Redesigning a nanobody against a hydrolase

Target, a hydrolase or one domain of it: MNKKTAVIGTLLSATGLVISIPTSAEAATSTQQKAYNFAYAQYQQGDKYAWGATGFRYYDCSGLVWRSFEQAGKNWKRYNAHDQRRYQTNDITASQRKVGDLIFFKRKGSSTYTHVGIYAGSGYMINAVNGNTYKGVRKGKVVDGYWNKYYNADYRRVK

Starting nanobody: QVQLVESGGGVVQPGRSLRLSCAASGSISSINTMGWYRQAPGKQRELVASIIIRYGITNYADSVKGRFTISRDNSKNTMYLQMNSLKPEDTAVYYCYADAIYGYNNSGGTIDMYWGQGTQVTVSS

Computed backbone of the complex, before any changes:
């Protein structure tokens, strides 16, 4: 039952002990955490999908990522998902992923990346989707779900 | 490429109205979003209002909701910002803005951003 202890240990630091000993990832990636926090807030307020959109309650997939990091202080060019991946990120392995890393998707058998989300931890991501069942800024599973069945995922870190 | 030209700025008293115009020319068929940003002295540029052309969706910053209205005349490729009930805190240089999408499809593409030169709006008694 050490999972409870690990979670409790994290919560025990609500007095500031864990904050005073910030995880290396959070300290080294404060831009990444801020970008995630922005994307999560858009999910909480029920923001919607629109092709080409980068804000004001509407996003496409790469637009959400772009605005999230821009709000975190990054000055970067607005690309769609394919070019965002290739020009603005470094490769990482799935095991190296942290909150605020990016997940790019291409259909199995394709060479073209057509979707991107922001990793939320615990196998979840925040992404702007235009699907039949779900539309808008969503929080959903990456592994063992729709994306895993039909797409190949590529984990990346913003430069 | 896209060129944007703003007009309609000026000096007005609090409570009055102004209408800004932004004429777009050049490669305008690629424009996906148009909008207005403003920048007050010593402050960061902030998004005021936008319109997503494909969908006709308009959006506003909370500070201007109910007072400002963005609209577009498709036949003239001109965007407007009607600014009612102006306040001293609305004083800023207002910039017309556009996103143009080139080659955007399933495989990717480039999104270019274009800015006008700015038009001054001053609200003071």
């Amino acid at each position: 039952m050490n999972k409870k202890t690990a979670v409790i240990g994290t919560l025990l630091s609500a007095t500031g002990l864990v904050i005073s000993i910030p995880t290396s990832a959070e300290a080294a990636t404060s831009t990444q955490q801020k970008a995630y926090n922005f994307a999560y807030a858009q999910y909480q307020q029920g923001d919607k999908y629109a092709w080409g959109a980068t804000g004001f309650r509407y996003y496409d997939c790469s637009g959400l990522v772009w605005r999230s990091f821009e709000q975190a202080g990054k000055n970067w060019k607005r690309y769609n998902a394919h070019d965002q991946r290739r020009y603005q990120t470094n490769d990482i392995t799935a095991s190296q992923r942290k909150v605020g890393d990016l997940i790019f998707f291409k259909r199995k058998g394709s060479s073209t990346y057509t979707h991107v989300g922001i990793y939320a931890g615990s196998g979840y991501m925040i992404n702007a989707v235009n699907g039949n069942t779900y539309k808008g800024v969503r929080k959903g599973k990456v592994v063992d779900g729709y994306w895993n069945k039909y797409y190949n995922a590529d984990y990346r870190r913003v430069k | 490429q896209v060129q944007l030209v703003e007009s309609g700025g000026g000096v007005v008293q609090p409570g009055r109205s102004l209408r800004l115009s932004c004429a777009a020319s050049g490669s305008i068929s690629s424009i996906n979003t148009m909008g207005w940003y403003r920048q007050a002295p010593g402050k960061q540029r902030e998004l005021v209002a936008s319109i997503i052309i494909r969908y006709g969706i308009t959006n506003y910053a909370d500070s201007v909701k109910g007072r400002f209205t963005i609209s577009r005349d498709n036949s003239k490729n001109t965007m407007y910002l009607q600014m009612n009930s102006l306040k001293p805190e609305d004083t800023a240089v207002y910039y017309c803005y556009a996103d143009a999408i080139y080659g955007y499809n399933n495989s990717g593409g480039t999104i270019d951003m274009y800015w006008g030169q700015g038009t001054q709006v001053t609200v003071s008694s």

All structures and binding effects described here are predicted by computer, and none is measured.

1. Problem: Is the binder likely to gain or lose affinity with Asp99 to Ile in CDR3? Solution: Likely to gain, and this becomes the running best. Aspartate only grazes target Gly52 and Thr54, whereas isoleucine rests against Thr54, suggesting that this uncharged patch prefers a nonpolar neighbor. Binder Leu47 also gains contact with target Gly55 and Arg67.

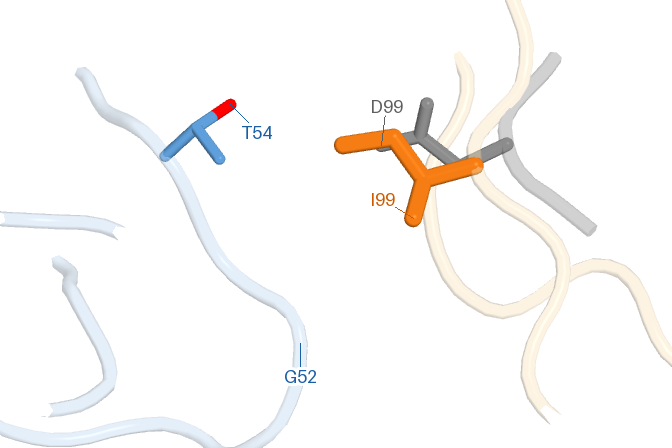
Asp99 to Ile, with the old side chain gray, the new one orange, and target Gly52 and Thr54 blue. Throughout, dashed lines are the polar contacts of just the one model drawn; the description keeps to bonds found in a majority of the models.

2. Problem: After Ile57 to Tyr and Asn59 to Leu in CDR2, plus Tyr104 to Thr in CDR3, is binding tighter or weaker? Solution: Far weaker, the prediction says. In the running best, Ile57 meets target Tyr58, Asn59 hydrogen-bonds to the backbone of target Phe56, and Tyr104 brushes target Trp51. The variant cannot be placed reliably, and no single substitution can be blamed.

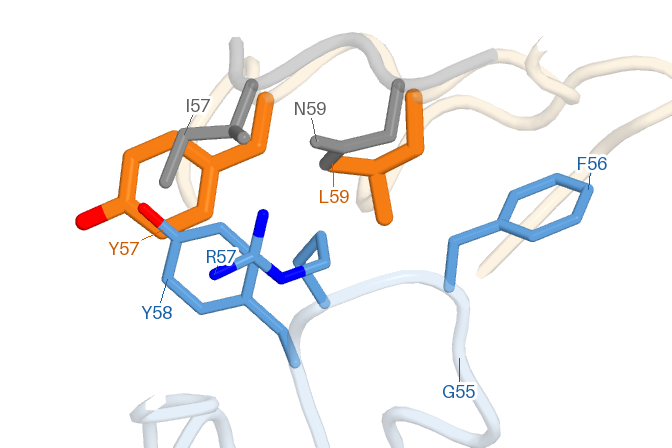
Asn59 to Leu and Ile57 to Tyr beside target Phe56, Arg57 and Tyr58.

3. Problem: How does Asn59 to Val with Gly103 to Thr in CDR3 rank against the running best? Solution: They look equivalent in predicted affinity, so neither substitution is kept. Valine gives up the hydrogen bond but lies against target Phe56 and Tyr58, while Thr103 finds no lasting partner. Gains and losses elsewhere may cancel: binder Tyr37 acquires a hydrogen bond to target Arg67, and binder Ser50 loses one to target Gly55.

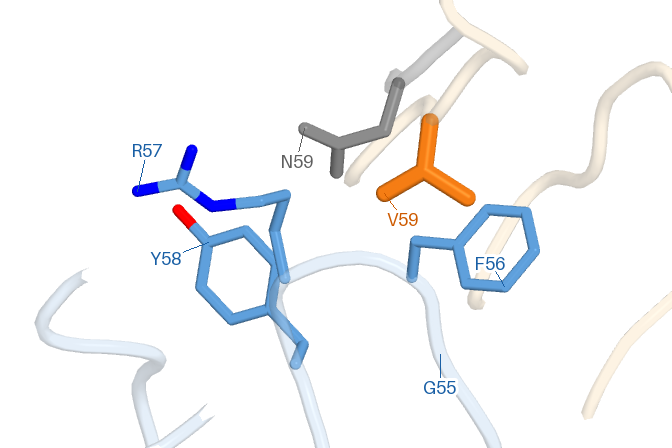
Asn59 to Val beside target Phe56, Arg57 and Tyr58.

4. Problem: Is Ile52 to Thr in CDR2 with Ser107 to Asp in CDR3 beneficial, detrimental or neutral? Solution: Predicted to be highly detrimental, with no dependable pose. Beforehand, Ile52 leans on target Tyr58 and the Ser107 backbone hydrogen-bonds to target Asn80. Less nonpolar surface against that tyrosine could be responsible, as could the added charge.

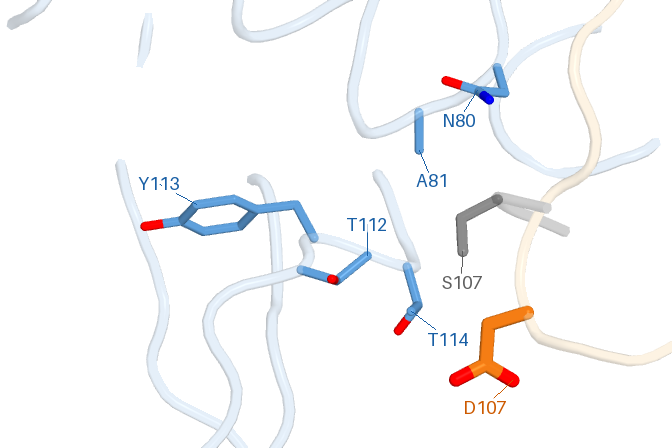
Ser107 to Asp, overlaid on the earlier pose, near target Asn80 and Thr112.

5. Problem: Which way does Ile99 to Gly shift affinity? Solution: Predicted affinity drops steeply, and the binder's placement becomes uncertain. Glycine has no side chain to cover target Thr54, so it probably leaves a gap.

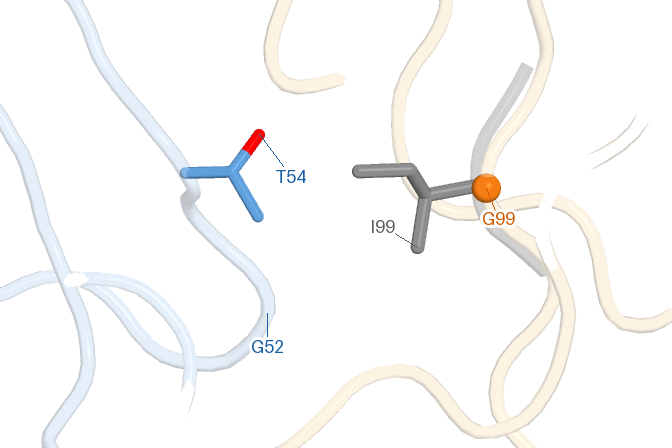
Ile99 to Gly beside target Gly52 and Thr54.

6. Problem: Is Asn106 to Asp in CDR3 likely to gain or lose affinity? Solution: Neither is expected, and the running best stands. Asparagine skims target Thr114; aspartate hydrogen-bonds to target Tyr49 and touches Trp51 and Asp60. Repulsion from the negatively charged target Asp60 may offset those gains.

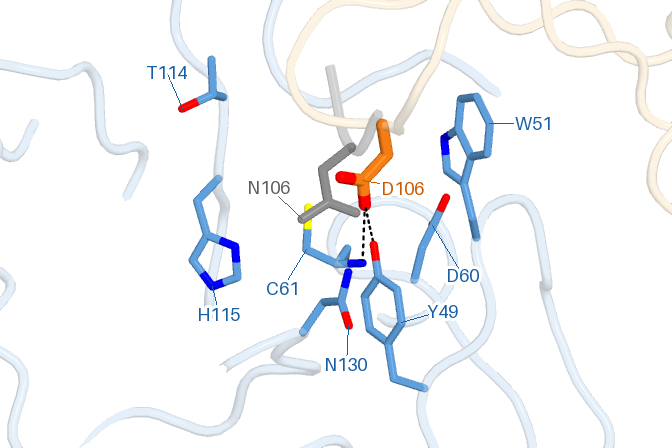
Asn106 to Asp among target Tyr49, Trp51, Asp60 and Thr114.

7. Problem: After Ser107 to Leu, does the binder hold on more or less avidly? Solution: Apparently neither; computed binding is about unchanged, and serine stays. The backbone hydrogen bond to target Asn80 disappears with no steady contact replacing it, so that bond seems dispensable.

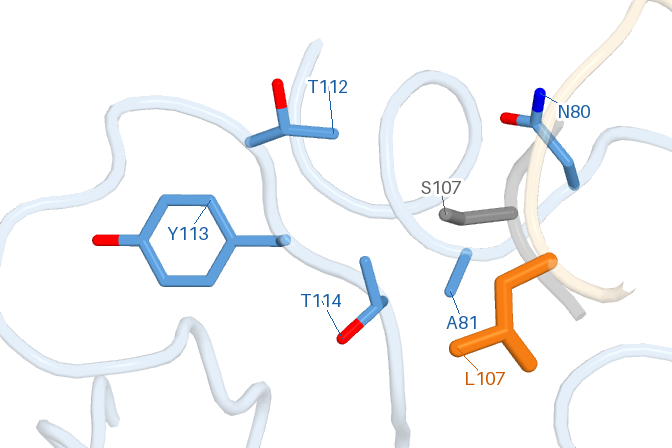
Ser107 to Leu near target Asn80, Thr112 and Thr114.

8. Problem: Which binds more strongly, the Asn59 to Lys variant or the running best? Solution: The running best, by a wide predicted margin. Asparagine fits against target Phe56 and Arg57, while the lysine variant has no trustworthy pose. A long, positive side chain may be unwelcome beside that arginine.

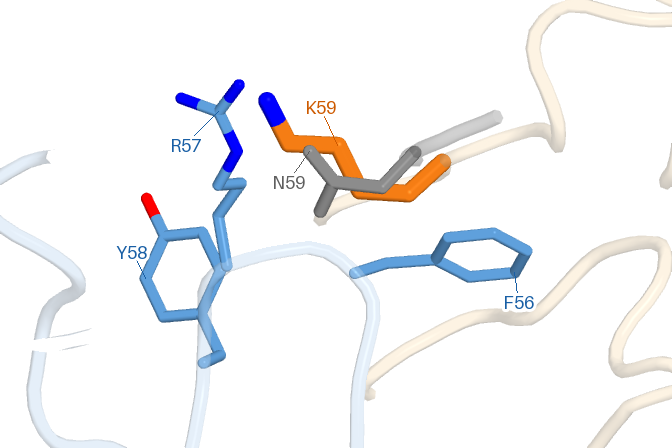
Asn59 to Lys beside target Phe56, Arg57 and Tyr58.

9. Problem: Which label suits Ile99 to Leu with Ser107 to Ile: beneficial, detrimental or neutral? Solution: Detrimental, as modelled. The pose is too uncertain to follow the former contacts with target Thr54 and Asn80. Because binder position 107 tolerates leucine, suspicion falls on the altered branching at 99, though this round does not isolate it.

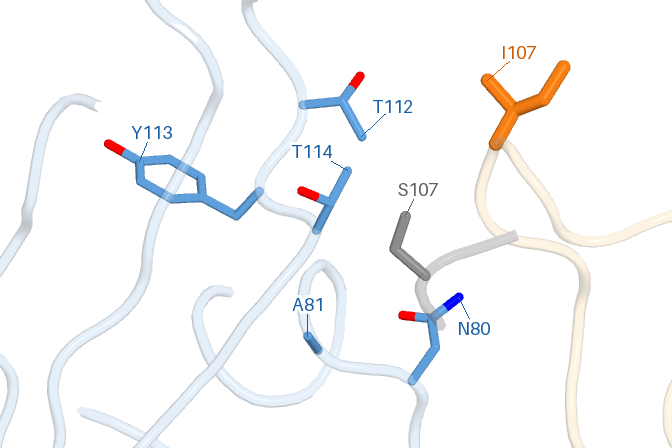
Ser107 to Ile, overlaid on the earlier pose, near target Asn80 and Thr112.

10. Problem: In which direction does Ile99 to Trp move affinity? Solution: Sharply downward, by prediction, and no reliable complex emerges. The double ring is probably too bulky for the space isoleucine fills against target Thr54.

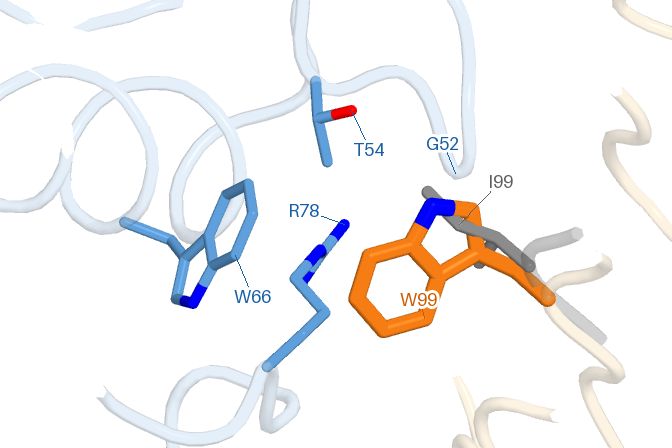
Ile99 to Trp among target Gly52, Thr54, Trp66 and Arg78.

11. Problem: Are Ile57 to Leu, Gly103 to Phe and Asn106 to Tyr together likely to gain or lose affinity? Solution: A loss is expected. Leu57 keeps the contact with target Tyr58, Phe103 settles on target Trp51 where glycine hardly reaches, and Tyr106 loses a faint touch on target Thr114. These contacts do not explain the decline.

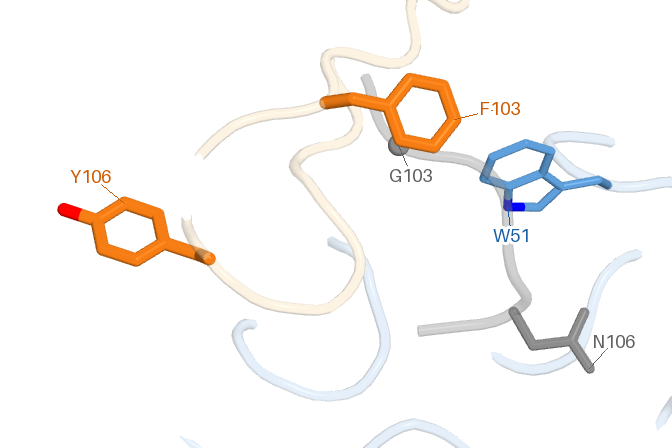
Asn106 to Tyr and Gly103 to Phe near target Trp51, with the old binder overlaid on the new pose.

12. Problem: After Asn106 to Asp and Ile111 to Thr in CDR3, is binding more or less avid? Solution: Much less, the calculation suggests, and the pose is unresolved. Asp106 alone is neutral, which points toward position 111. Isoleucine there lies against target Arg78 and Asn80, a fit that smaller, polar threonine may not reproduce.

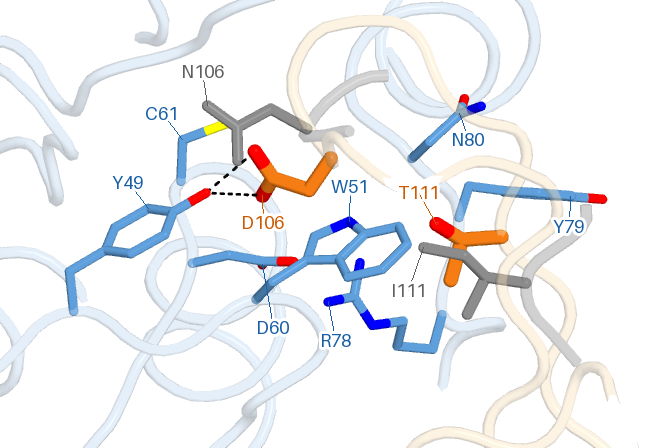
Asn106 to Asp and Ile111 to Thr near target Trp51, Asp60, Arg78 and Asn80.

13. Problem: How does Ile101 to Phe in CDR3 rank against the running best? Solution: The running best is predicted to bind more strongly. Isoleucine rests on target Trp51, and a rigid ring may crowd that spot, although the variant's placement is too doubtful to tell.

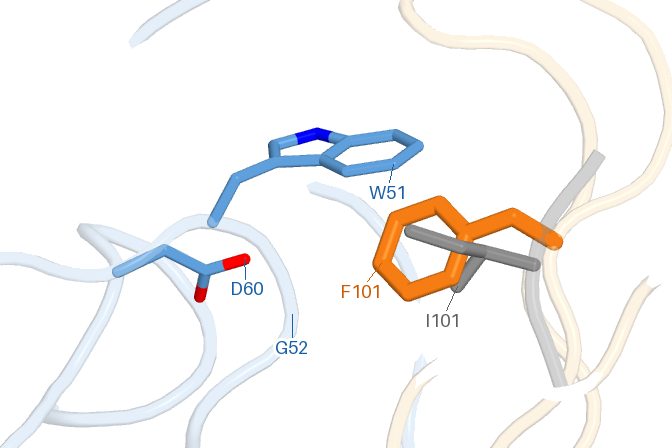
Ile101 to Phe beside target Trp51, Gly52 and Asp60.

14. Problem: Is Asn105 to Pro in CDR3 beneficial, detrimental or neutral? Solution: Predicted to be highly beneficial, and it joins the running best. Asparagine touches target Trp51 and bonds to it through its own backbone, while proline merely brushes target Trp51, Thr112 and Thr114. Contacts cannot account for the gain; proline may stiffen the loop in a shape suited to binding.

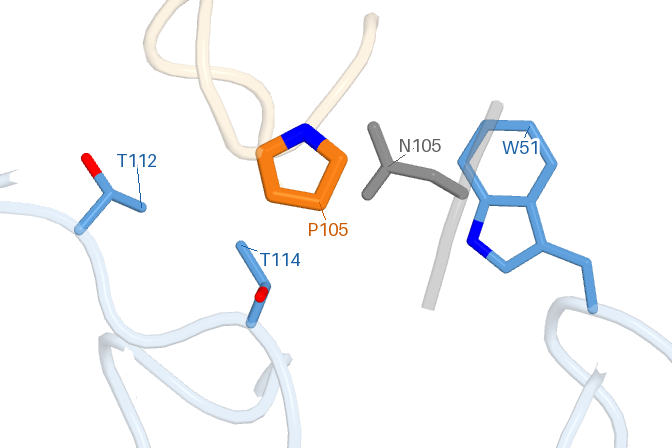
Asn105 to Pro near target Trp51, Thr112 and Thr114, with the old binder overlaid on the new pose.

15. Problem: Which way does Asn32 to Leu in CDR1 with Ile101 to Gly shift affinity? Solution: Upward, as computed, and both carry forward. Leu32 trades a hydrogen bond to the backbone of target Trp51 for packing against Trp51 and Gly52, while Gly101 largely lets go of that tryptophan. Binder Thr33 now reaches target Gly52 and Ala53, and binder Ile111 reaches target Trp51. The pair may allow closer seating, but neither earns the credit alone.

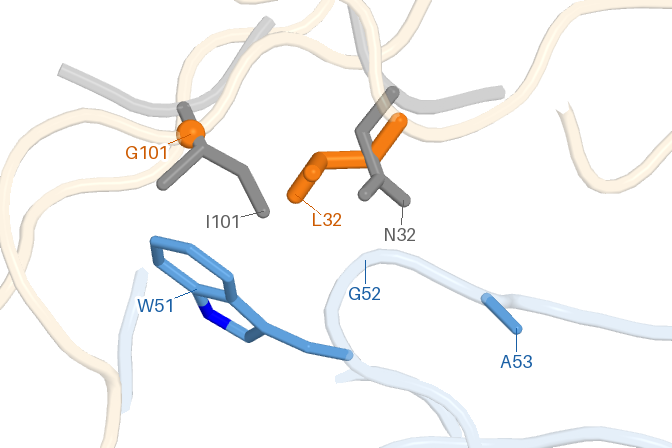
Asn32 to Leu and Ile101 to Gly beside target Trp51, Gly52 and Ala53.

16. Problem: Is Asn59 to Tyr with Pro105 to Met likely to gain or lose affinity? Solution: A large loss is expected. Tyr59 keeps target Phe56 but loses Arg57, and Met105 lies on target Trp51, as proline by now does. Binder Thr33 and Tyr37 lose hydrogen bonds to target Gly52 and Glu70, though binder Asn106 gains one to target Asn130. Extra bulk or a looser loop could be the cause.

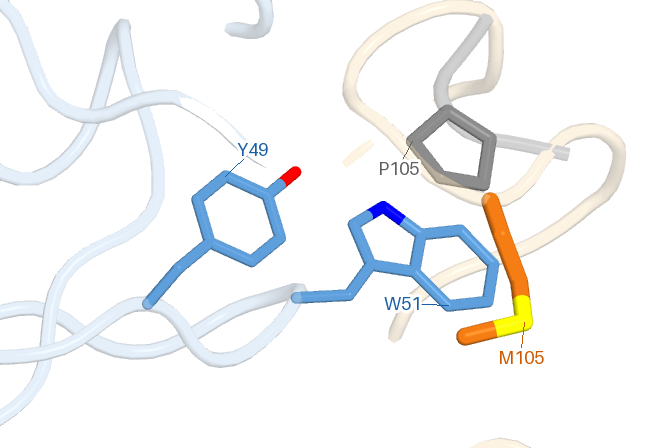
Pro105 to Met beside target Tyr49 and Trp51.

17. Problem: After Ile99 to Val and Gly109 to Leu in CDR3, is binding tighter or weaker? Solution: Far weaker, by prediction. The shorter valine retains target Gly52 but misses Thr54, and position 109 loses its backbone hydrogen bond to target Asn80; either could matter. Binder Tyr37 also loses its bond to target Glu70, while binder Asn106 gains one to target Tyr49.

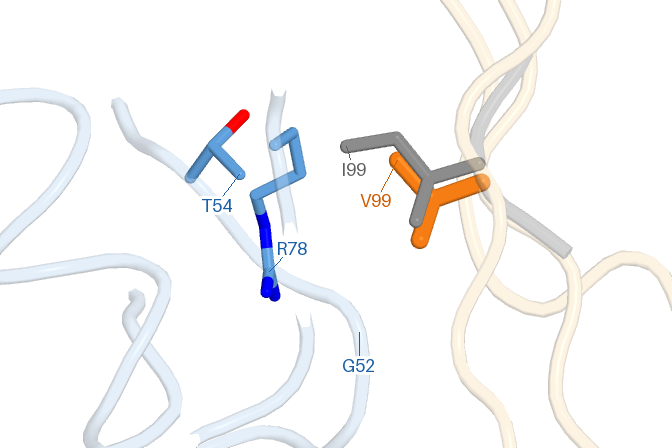
Ile99 to Val beside target Gly52, Thr54 and Arg78.

18. Problem: How does Tyr55 to Leu in CDR2, with Ser107 to Arg and Asp112 to Glu in CDR3, rank against the running best? Solution: The variant is predicted to bind more strongly, and all three are kept. Leu55 and Arg107 pick up glancing contacts with target Tyr58 and Thr114, respectively, while Glu112 loses one with target Arg78. Such faint changes leave the gain unexplained.

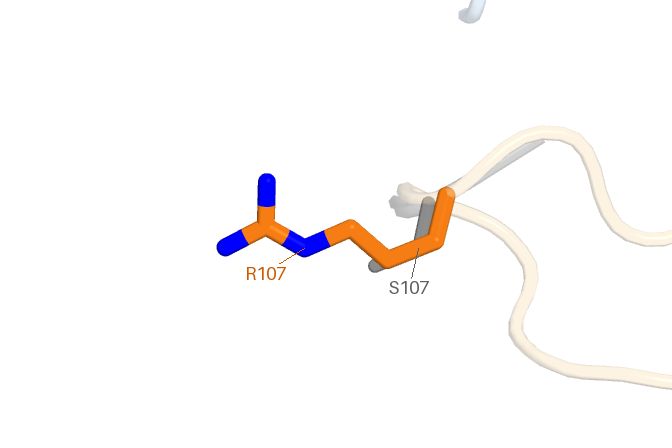
Ser107 to Arg, with no target residue near enough to draw.

The best design overall comes from round 18 and is predicted to bind far better than the start: QVQLVESGGGVVQPGRSLRLSCAASGSISSILTMGWYRQAPGKQRELVASIIIRLGITNYADSVKGRFTISRDNSKNTMYLQMNSLKPEDTAVYYCYAIAGYGYPNRGGTIEMYWGQGTQVTVSS

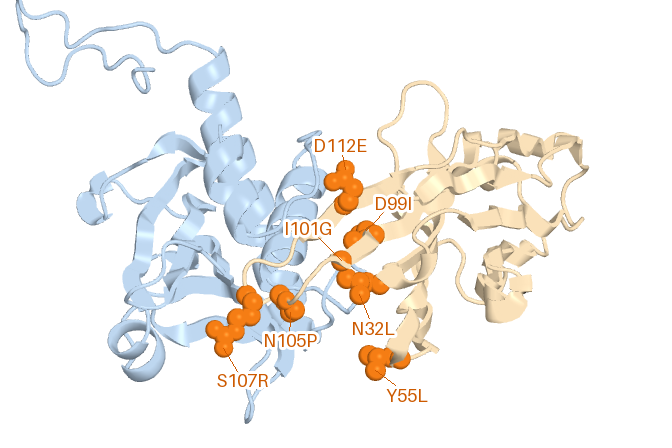
The final complex, with the target pale blue, the binder pale orange and side chains that differ from the start as orange spheres.

The predictions favor a binder that covers the target loop from Ala50 to Tyr58 with medium-sized nonpolar side chains. Binder Ile99 sits on target Gly52 and Thr54, and outperforms aspartate, glycine and tryptophan. Binder Leu32, Pro105 and Ile111 gather around target Trp51, with proline giving the largest isolated gain. Binder Ile52 and Ile57 cover target Tyr58, and position 59 seems to suit a compact, uncharged residue against target Phe56.

Polar contacts surround this core in the final model: binder Tyr37, Gln44 and Arg45 engage target Glu70, binder Ser50 bonds to the target backbone at Gly55 and Phe56, and the backbone of binder Gly109 bonds to target Asn80. Binder Leu47 and Met113 add packing against target Phe56 and Trp66, respectively. None of these binder positions is tested alone.

The predictions argue against lysine at binder position 59, phenylalanine at 101, and a gap, a bulky ring or a negative charge at 99. Less certainly, since the substitutions come in groups, they also discourage making Ile52 or Ile111 polar and enlarging Gly109.